Designing a nanobody against chorismate mutase

The target is a chorismate mutase from Gammaproteobacteria: MTSENPLLALRDKISALDEELLVLLAKRRALAIEVGQAKLLSHRPVRDIDRERALLDRLIHLGKAHHLDAHYITRLFQLIIEDSVLTQQALLQQHLNNTPPSFGTHCVSWAERLLFSSRGAPVCRTSF

The starting nanobody, numbered sequentially along its chain rather than by an antibody scheme: QVQLVESGGGLVQAGGSLRLSCVVSGSIKNYYAMGWYRQAPGKQRELVAAISREGNTGYVDSVKGRFTISKDNAKKTVYLQMNSLKPEDTADYFCNLVIDAGGLEFVWGQGTQVTVSS

A model of the two together, with the target as the first chain:
């Protein structure tokens, strides 16, 4: 092995950083599951557009302090946040698959409302 | 393949206590969380308590301060300590595991009955 090629050394450093980024992204996804379970326990919706916007605004501000432009942070964290939402939606879908609607005159379950809350009001249905 | 076996249910007077156990057999390397659900007659199954791999806990409001979820990683066991039991806590209690198996999947135990008499 030679160390005369500084480009190879820089590529090794980038590769090490990429691995650290993947570890952090995996940890962030695991936390998204914890948040999803907290939402199930408190009957809160998965999508919270105001919260997502506020988080993105905060990240843009923090990125500025690290010399990362708003456009870069926006594109990067929109992907990361969407992964968290999709992960929480998958958790909620598993919950719905294992908690079928009860009989009687009732609104749709709170879990169904949480999955579709960004789309409107609760839906009641009559069951026999 | 992962299996969950609950134990510790039974009949108890209101105000009493019970401790549920859930033993996990098989590999649990790719799991996110464990939890307890309950289902009263004619009702939908509801999440009662959850515990993450890191030990963070959460509870539904109706049991906060009365129920405690915990785990023992060495014994592959999750527990639900239920204090100050009320008749409305009467239900089948199911242990739950959230795993990554190419996507999110739930694993369930067979349940253990808890009956709280007034």
């Amino acid at each position: 092995m030679t160390s005369e090629n500084p480009l190879l050394a820089l590529r090794d450093k980038i590769s090490a950083l990429d691995e650290e980024l993947l570890v952090l992204l995996a940890k962030r996804r695991a936390l998204a599951i914890e948040v999803g379970q907290a939402k199930l326990l408190s009957h809160r919706p998965v999508r919270d557009i105001d919260r997502e916007r506020a988080l993105l605004d905060r990240l843009i501000h923090l990125g500025k302090a690290h010399h990362l432009d708003a456009h870069y942070i926006t594109r990067l964290f929109q992907l990361i946040i969407e992964d968290s939402v999709l992960t929480q939606q998958a958790l909620l879908q598993q919950h719905l698959n294992n908690t079928p609607p009860s009989f009687g005159t009732h609104c749709v379950s709170w879990a169904e409302r949480l999955l579709f809350s960004s789309r409107g009001a609760p839906v009641c249905r009559t069951s026999f | 393949q992962v299996q969950l076996v609950e134990s510790g249910g039974g009949l108890v007077q209101a105000g009493g206590s019970l401790r549920l156990s859930c033993v996990v057999s098989g590999s649990i390397k790719n799991y996110y969380a464990m939890g307890w659900y309950r289902q009263a007659p004619g009702k939908q199954r509801e999440l009662v308590a959850a515990i993450s791999r890191e030990g963070n806990t959460g509870y539904v409001d109706s049991v906060k301060g009365r129920f405690t979820i915990s785990k023992d990683n060495a014994k592959k066991t999750v527990y639900l300590q239920m204090n100050s039991l009320k008749p409305e806590d009467t239900a089948d209690y199911f242990c739950n595991l959230v795993i990554d198996a190419g996507g999110l999947e739930f694993v369930w135990g067979q349940g253990t009955q808890v009956t709280v008499s007034s």

Every structure and binding outcome here is computed, not measured.

Problem: What happens when the starting design, our parent, takes N56I in CDR2 and V98I in CDR3?

Solution: Computed binding holds level, and the parent stays. Binder Asn56 hydrogen-bonded to target Glu34, which isoleucine only grazes. Binder residue 98 moves from target Leu91 to Gln37. Losses and gains may offset each other.

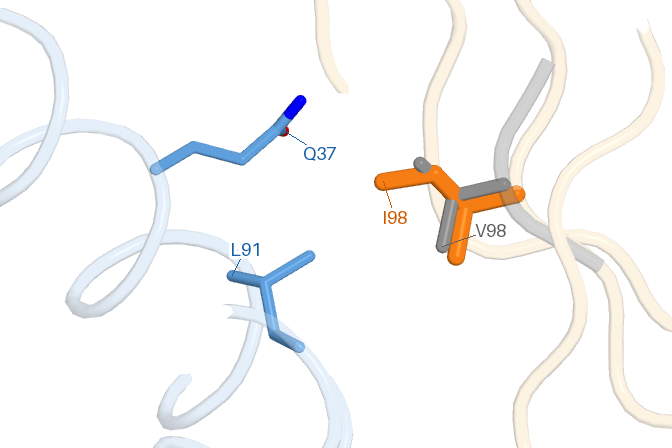
V98I beside target Gln37 and Leu91, with the old side chain gray, the new one orange and target residues blue. The close-ups each come from a single predicted structure, whose polar contacts are dashed; only those that persist from model to model count as bonds in the text.

Problem: How does S52N, in CDR2, fare?

Solution: Computed binding goes down. Binder Ser52 rests against target Glu34, and with asparagine the complex cannot be modelled reliably. The spot may have room only for a small side chain.

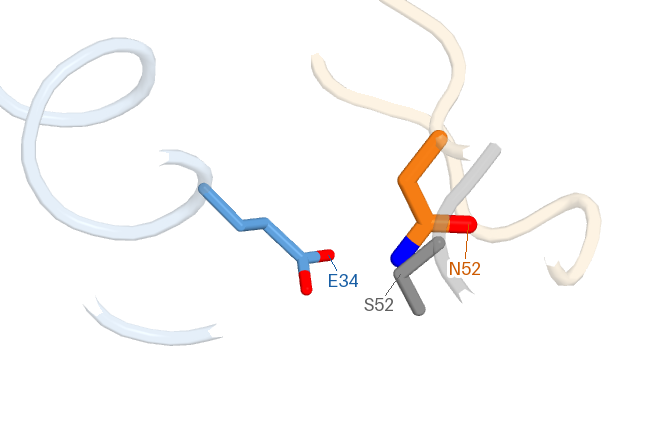
S52N near target Glu34.

Problem: What does F106T do in CDR3?

Solution: It lowers computed binding. Binder Phe106 lies against target Leu91, Gln94 and His95, and its backbone hydrogen-bonds to Gln94. The candidate's placement is uncertain, but short, branched threonine probably cannot cover that surface.

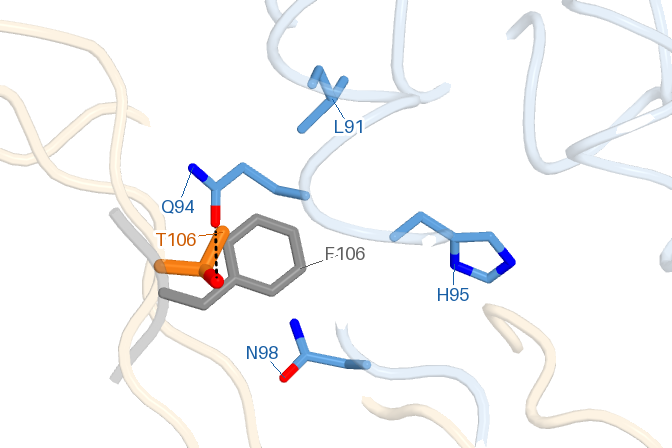
F106T with target Leu91, Gln94, His95 and Asn98.

Problem: What about F106M?

Solution: Computed binding is about the same, so the parent remains. Methionine loses target Leu91 but keeps the packing on Gln94 and His95 and the backbone bond. A long, flexible, nonpolar chain can apparently stand in for the ring.

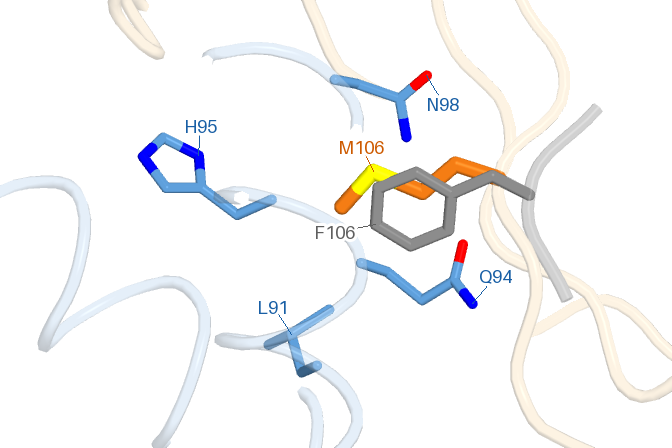
F106M with target Leu91, Gln94, His95 and Asn98.

Problem: How do Y32F in CDR1 and L104N in CDR3 work together?

Solution: Computed binding falls sharply, and no dependable pose emerges. In the parent, Tyr32 touches target Ala30 and Ile33, while Leu104 nestles among target Ile33, Ala90, Leu91 and Gln94. Polar asparagine should suit that largely oily patch poorly, though the lost tyrosine hydroxyl could also matter.

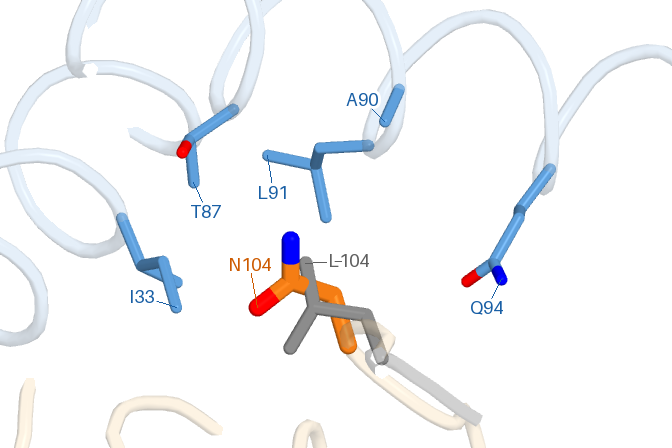
L104N among target Ile33, Thr87, Ala90, Leu91 and Gln94.

Problem: What follows from pairing Y59K in CDR2 with F106L?

Solution: Computed binding goes down, with the docking left uncertain. Binder Tyr59 only brushes target Leu41, whereas Phe106 is well engaged. Leucine may lack the reach of phenylalanine or methionine, but either change could be responsible.

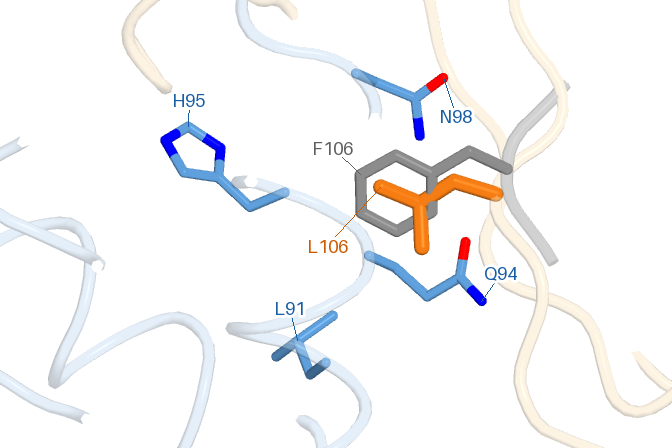
F106L with target Leu91, Gln94, His95 and Asn98.

Problem: What if CDR3 takes E105P and F106N?

Solution: The drop in computed binding is large, and the pose is unreliable. Binder Glu105 hardly meets target Gln94, but proline could distort the backbone between two residues that hydrogen-bond to it. Asparagine also removes the nonpolar surface of Phe106.

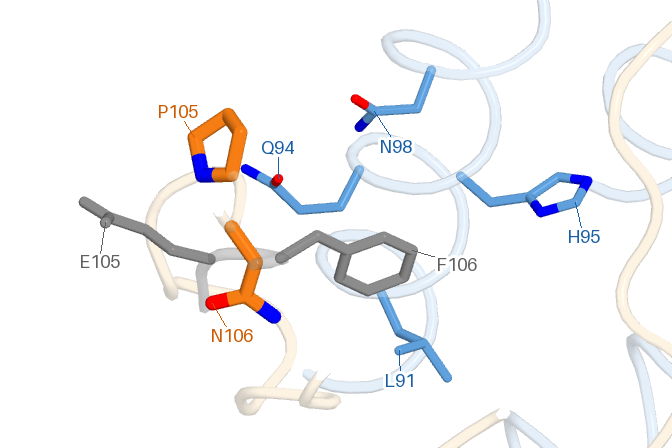
F106N and E105P, laid onto the parent's pose, with target Leu91, Gln94, His95 and Asn98.

Problem: How does CDR2 respond to S52D with E54L?

Solution: Computed binding goes far down, without a trustworthy pose. Leucine removes the negative charge of binder Glu54 from near target Glu34, but aspartate puts one at position 52, which touches that glutamate in the parent. Repulsion is plausible, though not isolated here.

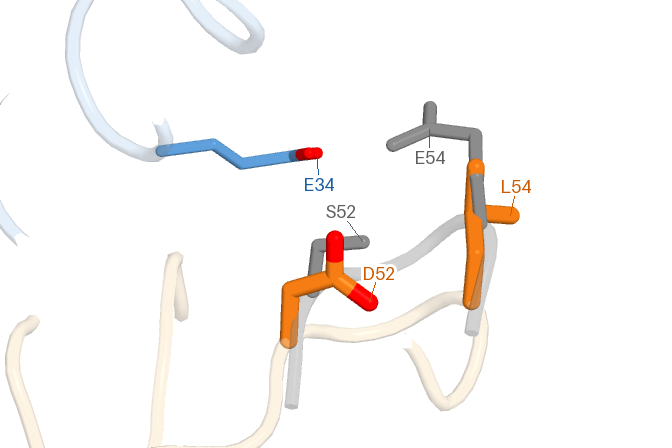
S52D and E54L near target Glu34.

Problem: What does E54Y do alone?

Solution: Computed binding barely moves, and the change is not kept. Tyrosine removes the like charge near target Glu34 and lies against target Lys27 and Ala30. Binder Phe106 meanwhile loses its backbone bond to target Gln94, perhaps cancelling any benefit.

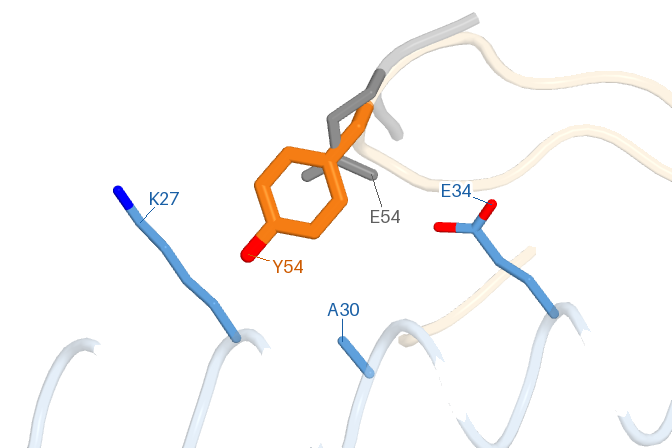
E54Y with target Lys27, Ala30 and Glu34.

Problem: What about S52D with Y59F?

Solution: Computed binding falls steeply, and the complex is poorly defined. Binder Tyr59, at the fringe by target Leu41, loses only a hydroxyl. With S52D common to two large drops, an acid against target Glu34 is the likelier cause.

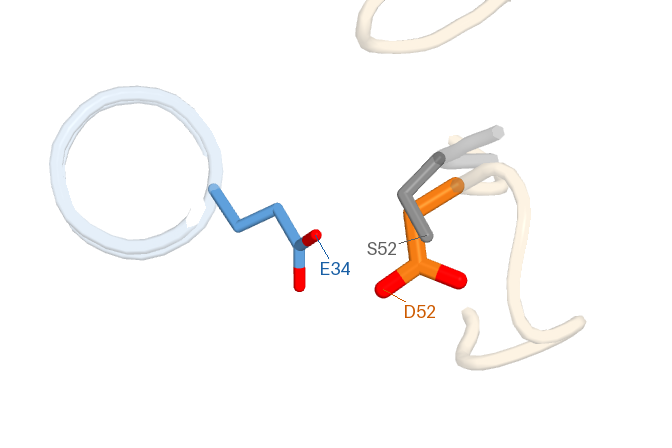
S52D near target Glu34.

Problem: How does the larger ring of F106W fare?

Solution: Computed binding goes down. No reliable pose shows why, but tryptophan may be too bulky for the place binder Phe106 occupies along target Leu91, Gln94 and His95.

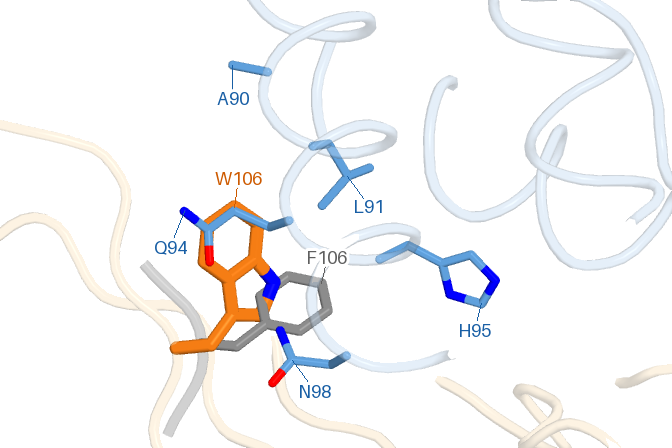
F106W, laid onto the parent's pose, with target Ala90, Leu91, Gln94, His95 and Asn98.

Problem: What does N56R do?

Solution: Computed binding goes up, and this candidate becomes the parent. Binder Asn56 offered target Glu34 a neutral hydrogen bond, while arginine forms a salt bridge with it. The opposite charge probably accounts for the gain.

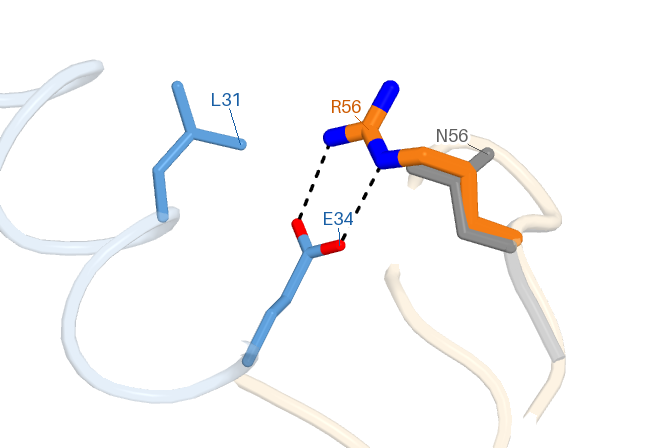
N56R with target Leu31 and Glu34.

Problem: What comes of adding A33V in CDR1 and L104I?

Solution: Computed binding rises, and both changes pass into the parent. Binder Val33 presses on target Gln37, which alanine scarcely reached. Binder Ile104 retains target Ile33, Ala90 and Leu91 and the backbone bond to Gln94, though it stops packing on Gln94 and binder Phe106 loses its own bond there. Snugger nonpolar packing may help, but the credit cannot be divided.

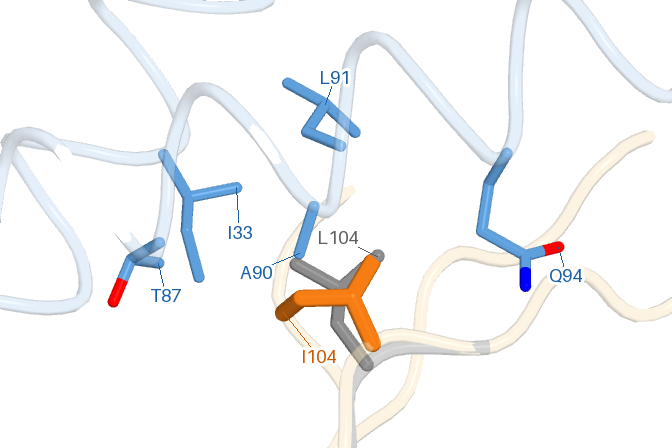
L104I among target Ile33, Thr87, Ala90, Leu91 and Gln94.

Problem: How does G58L, in CDR2, affect this parent?

Solution: Computed binding is essentially unchanged, so glycine stays. It only skimmed target Leu41, whereas leucine meets target Gln37 and Ala38. Other contacts form too, but binder Gln44 lets go of target Thr99, suggesting an even trade.

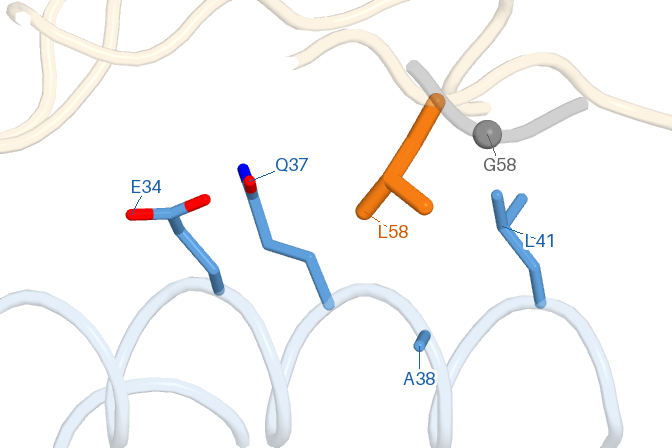
G58L with target Glu34, Gln37, Ala38 and Leu41.

Problem: What happens with A50G, also in CDR2?

Solution: Computed binding goes up, giving a new parent. Binder Ala50 makes little contact with target Gln37 in the outgoing parent, and glycine adds only a faint touch on Leu41. However, binder Val33 now also reaches target Ile33 and Glu34, and the backbone of binder Met34 hydrogen-bonds to Gln37. Removing a methyl group seems to let CDR1 settle closer.

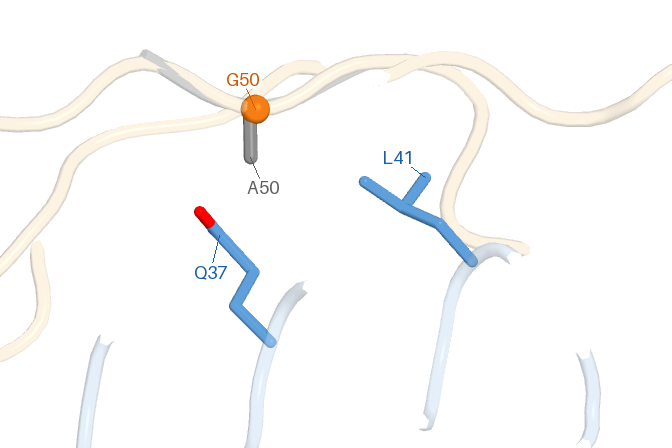
A50G with target Gln37 and Leu41, the old binder laid onto the new pose.

Problem: What is the effect of R56Y together with I104L?

Solution: Computed binding declines, and neither change is kept. Tyrosine gives up the salt bridge and hardly reaches target Glu34. Leucine loses the contact that the parent's Ile104 makes with target Thr87, and binder Val33 slips off target Ile33. The missing charge probably matters, though both changes may contribute.

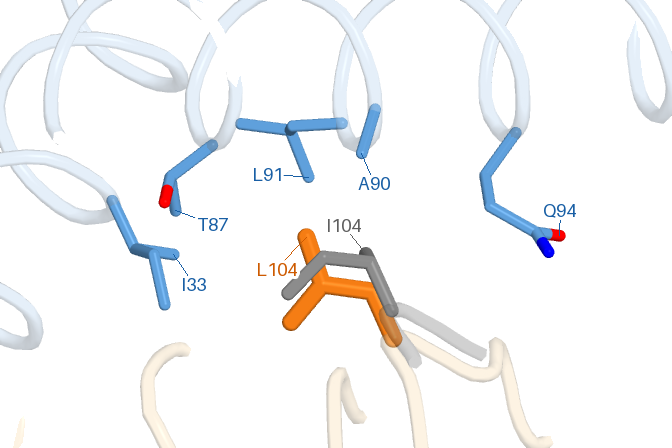
I104L among target Ile33, Thr87, Ala90, Leu91 and Gln94.

Problem: What does K29S do in CDR1?

Solution: Computed binding stays where it was, as does the parent. Neither lysine nor serine at binder position 29 makes a lasting contact with the target.

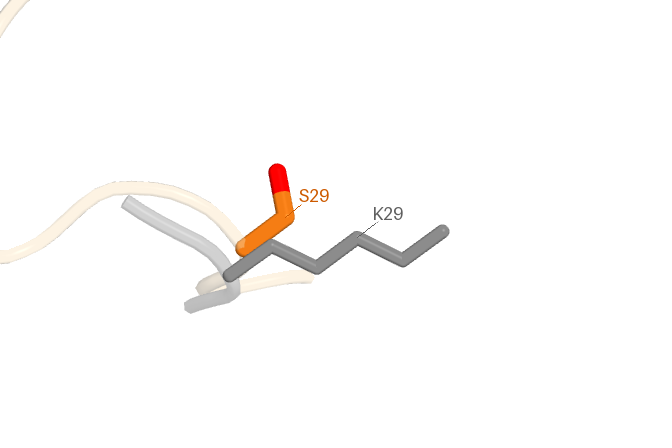
K29S, with no target residue close enough to draw.

The best design carries A33V, A50G, N56R and L104I. Its modelled interface is confident, and its computed binding is far above that of the start.

Its sequence is: QVQLVESGGGLVQAGGSLRLSCVVSGSIKNYYVMGWYRQAPGKQRELVAGISREGRTGYVDSVKGRFTISKDNAKKTVYLQMNSLKPEDTADYFCNLVIDAGGIEFVWGQGTQVTVSS

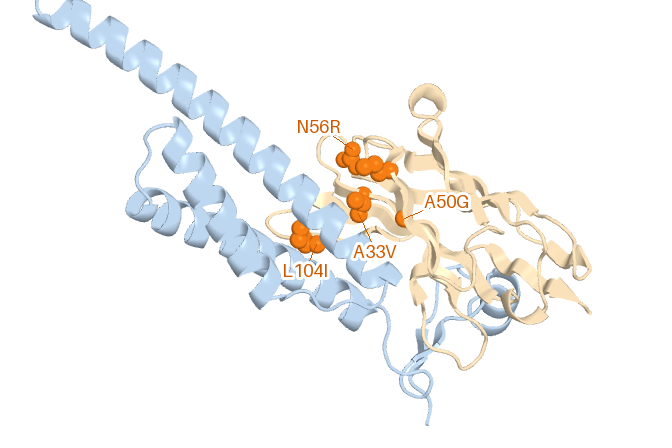
The final complex, with the target pale blue, the binder pale orange and the side chains that differ from the start as orange spheres.

Against this target, the predictions favor nonpolar side chains of the right size on the helical surface. Binder Ile104 covers target Ile33, Thr87, Ala90 and Leu91 while its backbone bonds to Gln94. Phe106 covers target Leu91, Gln94 and His95, with methionine the only replacement tried that holds level. Binder Tyr32 and Val33 pack around target Ile33, and glycine at 50 appears to make room for a closer fit at target Gln37. Around target Glu34, the predictions favor a positive arginine at binder position 56 and a small, neutral serine at 52.

The binder's framework completes the modelled interface, although these residues are never varied. Tyr37 and Trp108 hydrogen-bond to target His95 and Asn98 respectively, Leu47 and Val60 meet target Leu41, and Gly42, Gln44 and Arg45 hold the target loop from Thr99 to Ser102.

The predictions argue against a larger or acidic residue at binder position 52 and against a short polar or oversized one at 106. Less certainly, since they are tried only in pairs, they disfavor a polar residue at 104 and proline at 105. Extra contacts at 54 or 58 bring no computed gain, possibly because others are lost in exchange.